The binder covers a surface of a Geoalkalibacter HEPN domain-containing protein where helices rich in acidic side chains lie beside a loop bearing leucines and a tyrosine.

Target sequence: MNAAAHEWLAKAREDLLAVEKLADDDDLTSIAAFHAQQCAEKSLKAVLEAHGQKVPRTHDLVRLNELVQGCVAVECDEDVLGELSTVYLEARYPSDLGLLPHGRPLPSDIARYRQAVKAIYDKISCFLEKP

Starting minibinder, 89 residues: MSRPPLTLEQVRRYRALIKREAGDARSLEEAARRILAVLRSLGLRVEELEVGEHLAKFEGPDFVVVAAMEEGRVEFVMYRTENARRRAQ

Structure prediction before any mutation:
Amino acid sequence: MNAAAHEWLAKAREDLLAVEKLADDDDLTSIAAFHAQQCAEKSLKAVLEAHGQKVPRTHDLVRLNELVQGCVAVECDEDVLGELSTVYLEARYPSDLGLLPHGRPLPSDIARYRQAVKAIYDKISCFLEKP
Amino acid sequence: MSRPPLTLEQVRRYRALIKREAGDARSLEEAARRILAVLRSLGLRVEELEVGEHLAKFEGPDFVVVAAMEEGRVEFVMYRTENARRRAQ
Repeated sequence: MNAAAHEWLAKAREDLLAVEKLADDDDLTSIAAFHAQQCAEKSLKAVLEAHGQKVPRTHDLVRLNELVQGCVAVECDEDVLGELSTVYLEARYPSDLGLLPHGRPLPSDIARYRQAVKAIYDKISCFLEKP
Repeated sequence: MSRPPLTLEQVRRYRALIKREAGDARSLEEAARRILAVLRSLGLRVEELEVGEHLAKFEGPDFVVVAAMEEGRVEFVMYRTENARRRAQ
């Protein structure tokens, strides 16, 4: 795994740790979801980097996953990826629209996001660190 | 009587069509208009459309589309809301 791909994964791991620390704080669900989105984004970008692909400047996790499927078969919850991409847009444009079904992420949403992005990070980390 | 739920394969195909038809829009309003036209041409019911200053949101019975203008390009997401059918109870 090249140095740039390793850097992507290291940053993704920091975001995953943030999700883990925030997961039980009902007041910080938007922040936890933001870090979940970042964890998934950086994990998927690490795959593209490791395979010599152009790393697009997008936060659309579904698009990134589509590109990654051309390099490695990582099973992702595409519905969660879509929801997390919307969380990023809301964080960027606060007070514009209510983008989530309940106005902000619920604690049960964070549990789903945490599980999904941990699975993505673990699978990609395992795949890219193979000898 | 109700239509079958969207599949992930349909969502992938619909995302590709939206990118083709709306991807070169030059404003959020133009993007929203083109996306709405695409969704309607696919037979998807749009139950609510909101256009804010930076975002446009399309809600259907089992899907959501959100669009924004990022660096002069249309960026959008489309995803299924599996819980949307439960809330209609």

All structures and binding effects here are computed, not measured, and may be mistaken. Each variant mutates the baseline, the best binder so far. Target residues are marked as such; all others are the binder's.

## Positions 75 and 77

What happens with Glu75 to Ala and Val77 to Ile? On the fourth strand, Glu75 hydrogen-bonds to target Thr58 and Val77 rests against target Ser85.

Predicted binding is essentially unchanged, and the baseline stays. Ile77 also reaches target Gly82, Thr86 and Leu89, perhaps offsetting lost hydrogen bonds to target Thr58 and Tyr93.

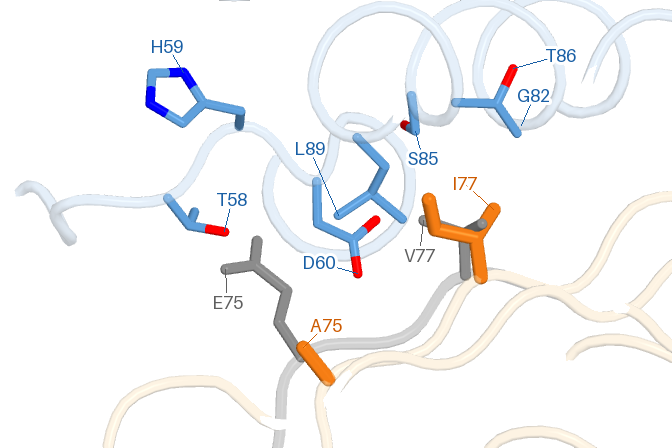
Glu75 to Ala and Val77 to Ile, old side chains gray and new orange, with target residues including Thr58 and Ser85 in blue. In every panel, a dashed line is a polar contact in that particular model; only those that persist from model to model count as bonds in the text.

## Positions 52 and 68

Do Gly52 to Asn and Ala68 to Phe matter? Loop residue Gly52 grazes target Asp96 and Leu97; strand residue Ala68 grazes target Leu89 and Tyr93.

The variant scores level with the baseline and is dropped. Asn52 hydrogen-bonds to target Ser95 and Phe68 meets target Leu89, but lost backbone bonds to target Asp96 may cancel any gain.

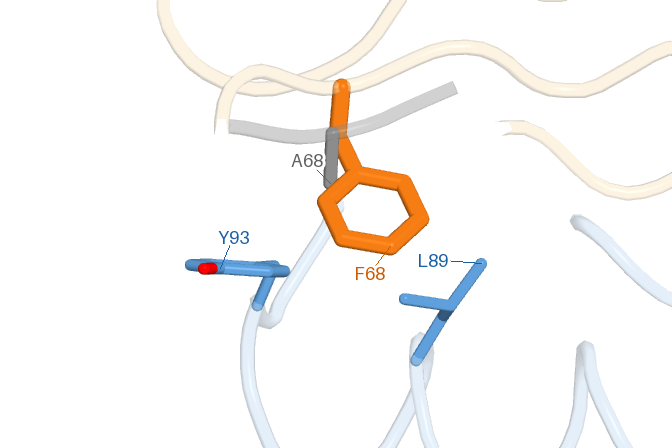
Ala68 to Phe beside target Leu89 and Tyr93.

## Position 83

What does Asn83 to Ala do, at a third-helix position without lasting target contact?

The predicted effect is neutral, so Asn83 stays. Alanine makes no steady contact either.

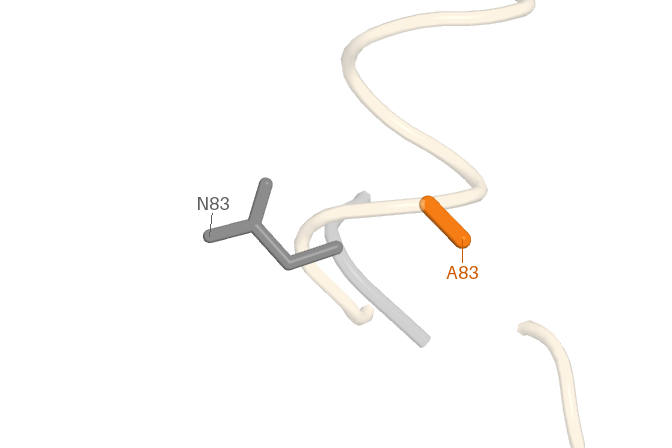
Asn83 to Ala, with no target residue nearby.

## Positions 50 and 57

How do Glu50 to Leu and Lys57 to Ile fare? From adjacent strands, Glu50 touches target Leu97, while Lys57 lies against target Leu99 and hydrogen-bonds to the target backbone at Gly98 and Leu99.

Predicted binding is sharply reduced, and the binder cannot be placed reliably. Isoleucine's side chain cannot donate lysine's hydrogen bonds, a plausible cause, though neither mutation is isolated.

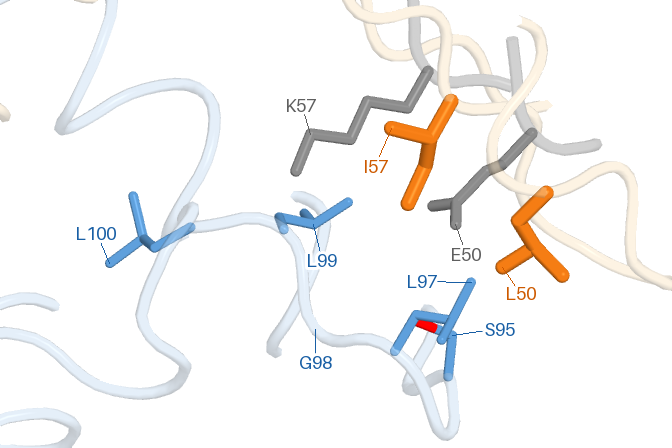
Glu50 to Leu and Lys57 to Ile near target Leu97, Gly98 and Leu99.

## Position 52

What about Gly52 to Ser, where glycine only brushes target Asp96 and Leu97?

This variant scores above the baseline and replaces it. Ser52 settles against target Leu97, and Lys57 and Tyr79 gain hydrogen bonds to the target loop's backbone as backbone bonds to target Asp96 disappear. The Asn52 variant rearranges similarly without benefit, so serine's own fit may matter.

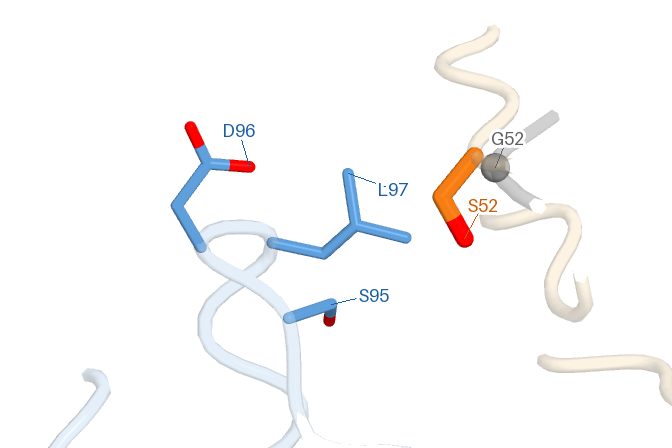
Gly52 to Ser beside target Ser95, Asp96 and Leu97.

## Position 66

What follows from Val66 to Ala, where the third strand meets target Leu99?

Predicted binding holds steady, and Val66 is retained. Alanine still reaches that leucine, which may suffice. Arg15 loses its salt bridge to target Glu66 without evident cost.

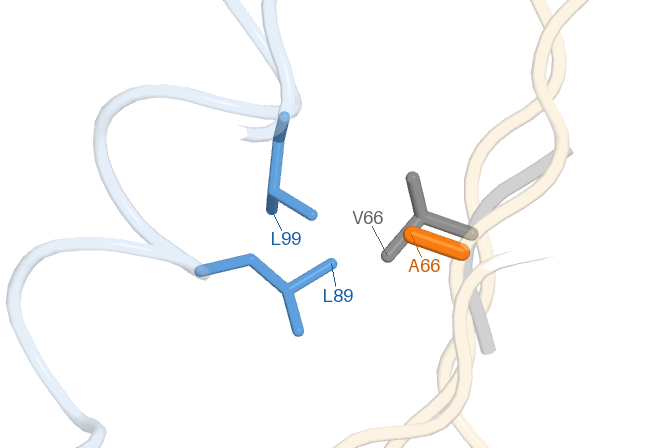
Val66 to Ala with target Leu89 and Leu99.

## Positions 12 and 50

How do Arg12 to Met and Glu50 to His compare? Arg12, on the first helix, forms a salt bridge with target Glu78; Glu50 touches target Leu97.

The pair is expected to reduce affinity greatly. Met12 lies against target Val62 and Glu66 instead, and His50 keeps the leucine contact. Links from Arg15 to target Glu66 and Lys57 to target Leu97 also vanish. Lost charge pairing probably contributes, but His50 may too.

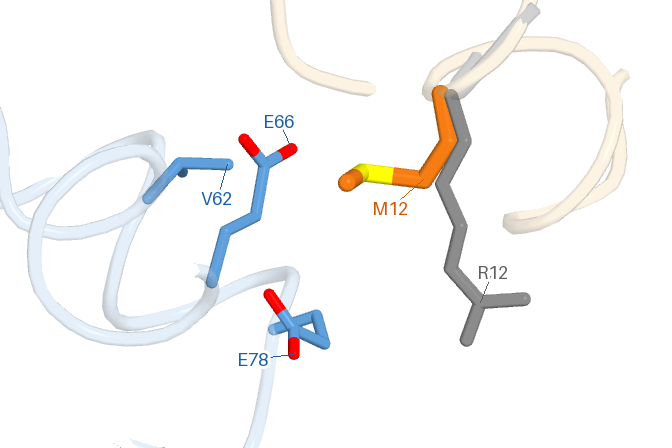
Arg12 to Met among target Val62, Glu66 and Glu78.

## Positions 15 and 82

What comes of Arg15 to His with Glu82 to Asp? Arg15 bridges target Asp60 and Glu66 and leans on target Val62; Glu82 has no steady partner on the target.

The variant scores far below the baseline. His15 manages only a hydrogen bond to target Asp60. Short, mostly neutral histidine likely cannot serve both acids, although Asp82 may share responsibility.

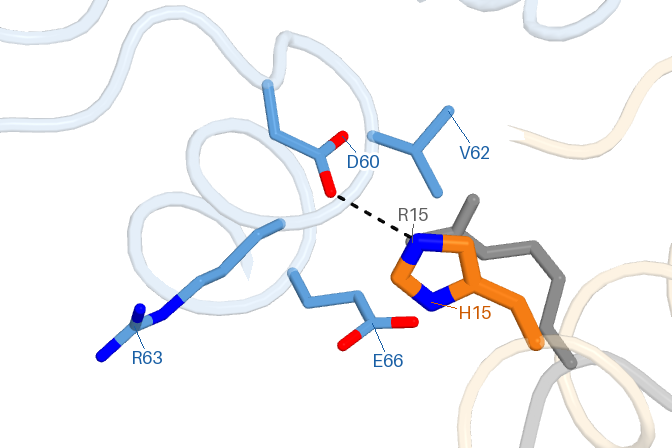
Arg15 to His facing target Asp60, Val62 and Glu66.

## Positions 28 and 52

Do Leu28 to Ile and Ser52 to Gly shift the prediction? Leu28, in the second helix, is off the interface; Ser52 contacts target Leu97.

Predicted binding is about the same, so Ser52 remains. Glycine loosens that contact while backbone bonds to target Asp96 return, possibly compensating. Serine's earlier advantage is thus not evident when Ile28 accompanies the reversal.

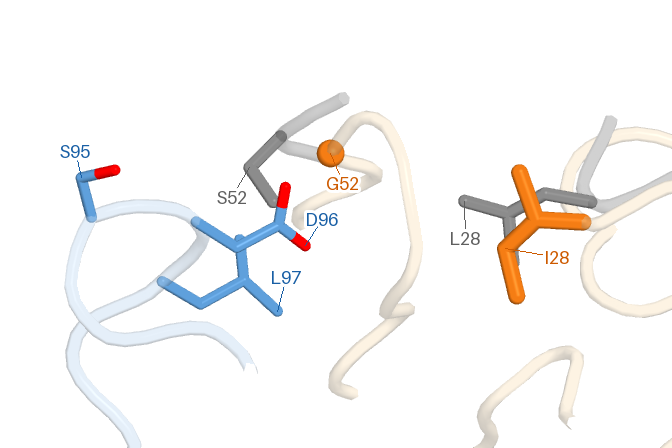
Leu28 to Ile and Ser52 to Gly, with target Asp96 and Leu97.

## Position 78

What does Met78 to Tyr bring, where the fourth-strand methionine just skims target Gly82?

The predicted effect is negative. Tyr78 finds no stable contact. Although Glu71 gains a salt bridge to target Arg57, Leu8 leaves target Glu78 and Tyr79 leaves target Pro101, suggesting that the bulky ring acts indirectly.

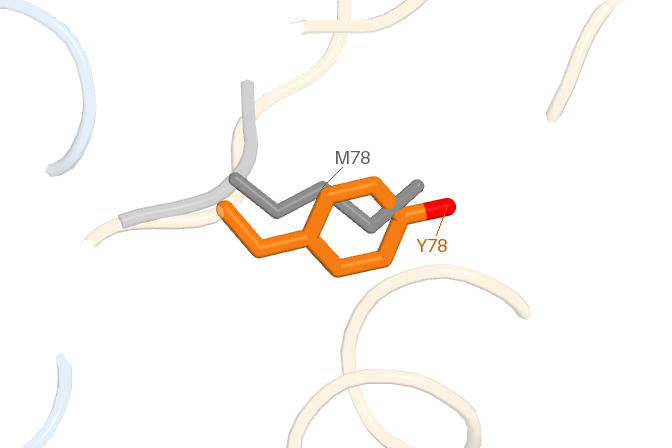
Met78 to Tyr, with no target residue close enough to show.

## Position 80

How does Arg80 to Glu fare, given the arginine's salt bridge to target Asp79?

By the model, this variant is far less likely to bind, and its placement is uncertain. Swapping attraction for repulsion between two acids is the likely reason.

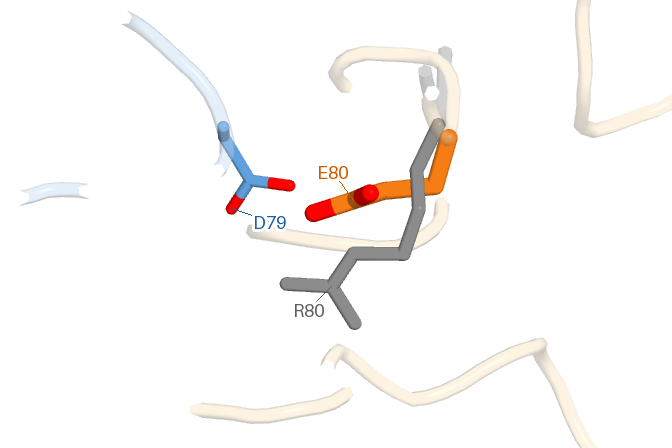
Arg80 to Glu near target Asp79, with the variant overlaid on the baseline's pose.

## Position 82

Does Glu82 to Asn matter, when this third-helix glutamate lacks steady target contact?

Predicted binding is reduced. Asn82 also lacks contact, but the binder shifts, and Lys57, Val66 and Tyr79 lose interactions with the target's loop. The contacts do not explain the shift.

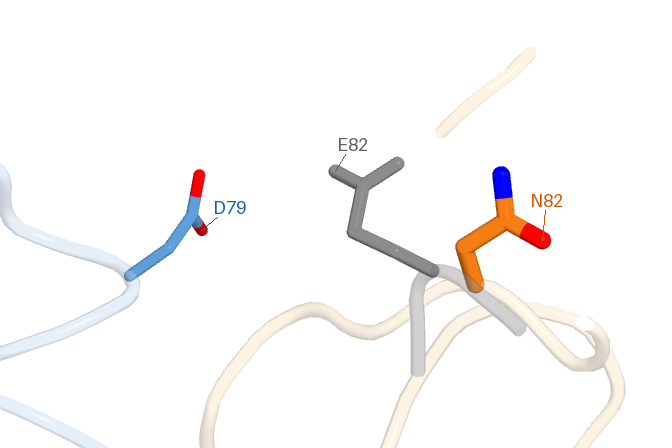
Glu82 to Asn with target Asp79.

## Position 79

What happens with Tyr79 to Arg? This fourth-strand tyrosine touches target Gly82, Glu83, Thr86, Leu100 and Pro101, and hydrogen-bonds to the backbone of target Leu99.

The mutation is expected to enhance affinity and joins the baseline. Arg79 retains only target Gly82 and Glu83 as partners. Positive charge near the target's acids may outweigh the lost contacts.

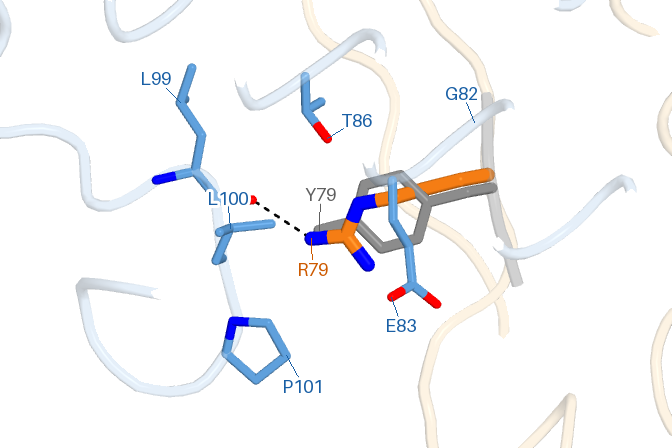
Tyr79 to Arg near target Gly82, Glu83, Thr86 and Pro101.

## Position 55

What about Leu55 to Ala, where the loop leucine nestles among target Tyr93, Leu97 and Leu99?

The variant scores below the baseline. Ala55 scarcely reaches target Leu97 and is probably too small to bury this hydrophobic patch.

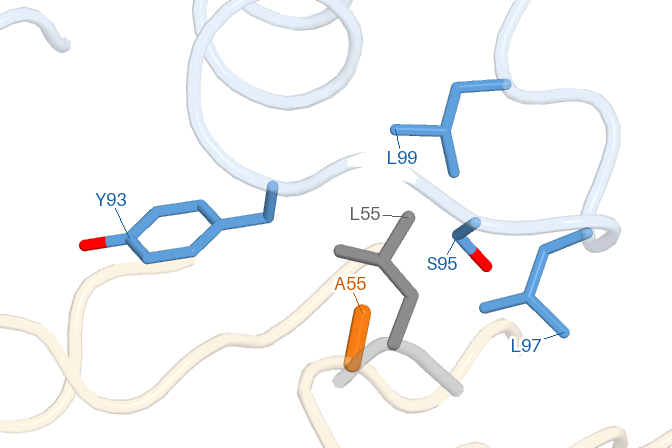
Leu55 to Ala beside target Tyr93, Leu97 and Leu99.

## Position 51

Does Val51 to Asn register, when this first-strand valine only grazes target Leu97?

The predicted effect is negative. Asn51 makes no lasting contact, so the interface offers little explanation; asparagine may support the strand less well than valine.

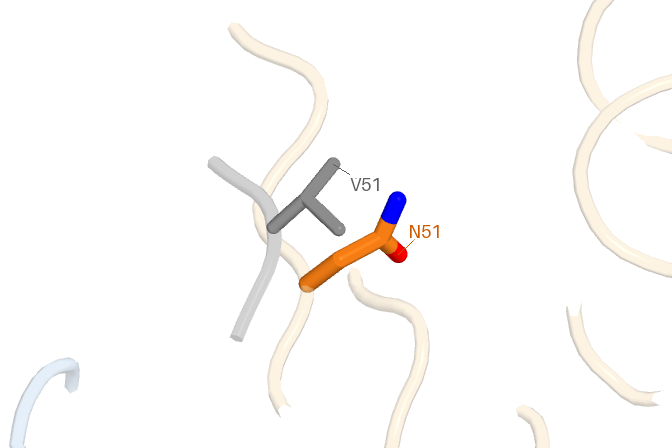
Val51 to Asn, with no target residue in range.

## Position 70

What follows from Glu70 to Ser, at a third-strand salt bridge with target Arg92?

Predicted binding is roughly unchanged, and Glu70 stays. Ser70 has no steady contact, suggesting that this bridge adds little.

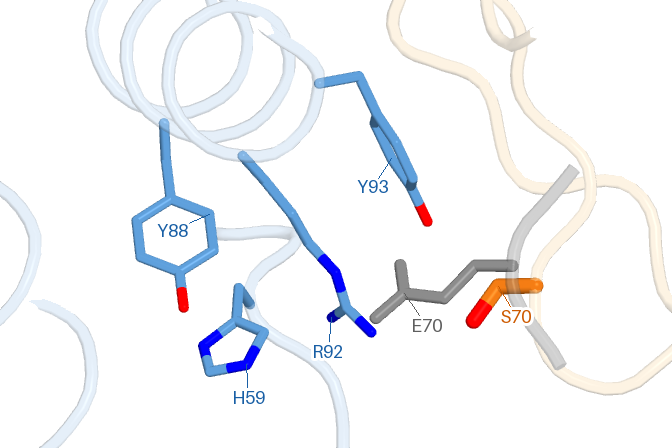
Glu70 to Ser near target Arg92 and Tyr93.

## Position 12

How does Arg12 to His do, replacing the salt-bridge partner of target Glu78?

The model makes it less likely to bind. His12 hydrogen-bonds to target Glu66 and Glu78, apparently a poor substitute for a full positive charge, consistent with the Met12 variant.

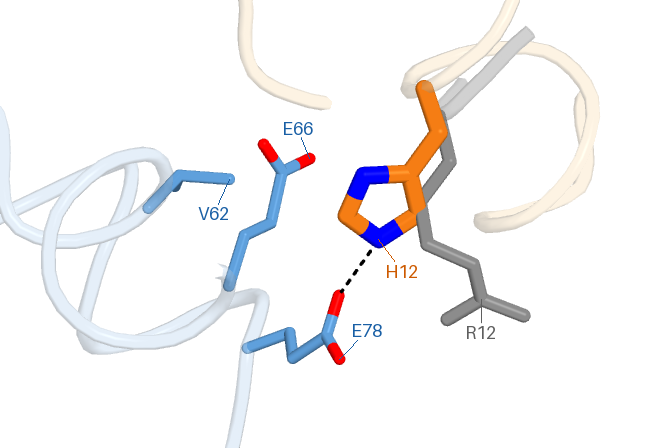
Arg12 to His with target Val62, Glu66 and Glu78.

## Positions 50 and 77

What do Glu50 to Arg and Val77 to Ile do together? Glu50 touches target Leu97, and Val77 touches target Gly82 and Ser85.

Predicted binding is improved, and both are kept. Arg50 adds a hydrogen bond to the backbone of target Leu97, while the larger Ile77 extends to target Leu89. Either may help; Ile77 earlier gives no gain alongside Ala75, but neither mutation is tested alone.

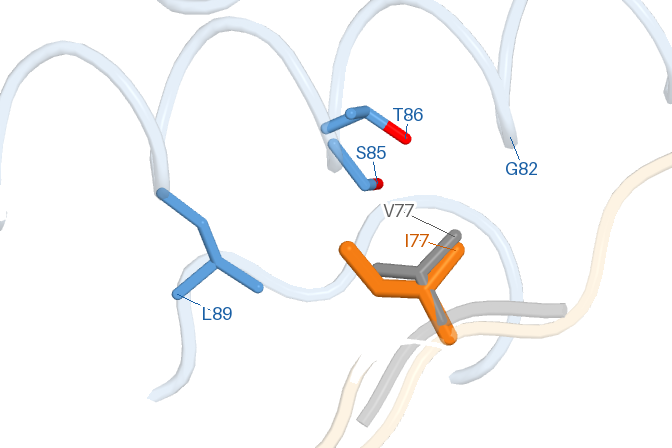
Val77 to Ile against target Gly82, Ser85, Thr86 and Leu89.

## The resulting design

The best design combines Glu50 to Arg, Gly52 to Ser, Val77 to Ile and Tyr79 to Arg. It scores far above the start, with a confidently predicted interface.

Its sequence: MSRPPLTLEQVRRYRALIKREAGDARSLEEAARRILAVLRSLGLRVEELRVSEHLAKFEGPDFVVVAAMEEGRVEFIMRRTENARRRAQ

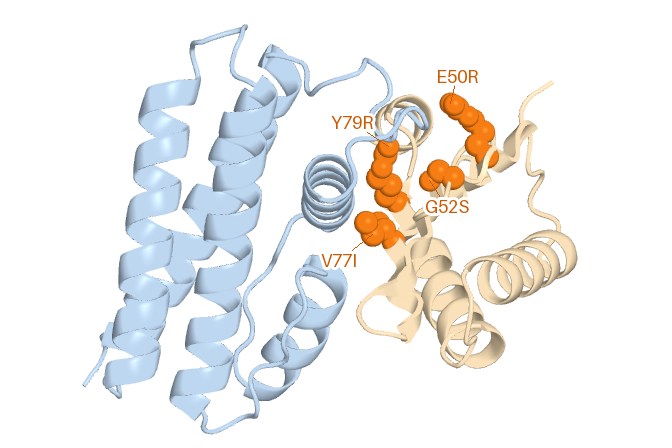
The whole complex, target pale blue and binder pale orange, with side chains that differ from the start as orange spheres.

## What does this target want?

The predictions favor long, positive side chains facing the acidic helices: Arg12 at target Glu78, Arg15 between target Asp60 and Glu66, Arg79 beside target Glu83, and Arg80 at target Asp79. At the target's loop, they favor hydrophobic bulk from Leu55, probably a small serine at 52, and hydrogen-bond donors such as Arg50 and Lys57. Ile77 fits against target Leu89. The evidence for positions 15, 50, 57 and 77 comes only from paired mutations.

Positions 66, 70 and 83 tolerate smaller residues. The predictions argue against removing or reversing the interface's positive charges, shrinking Leu55, or assuming that positions with little contact, such as 51, 78 and 82, are free to change.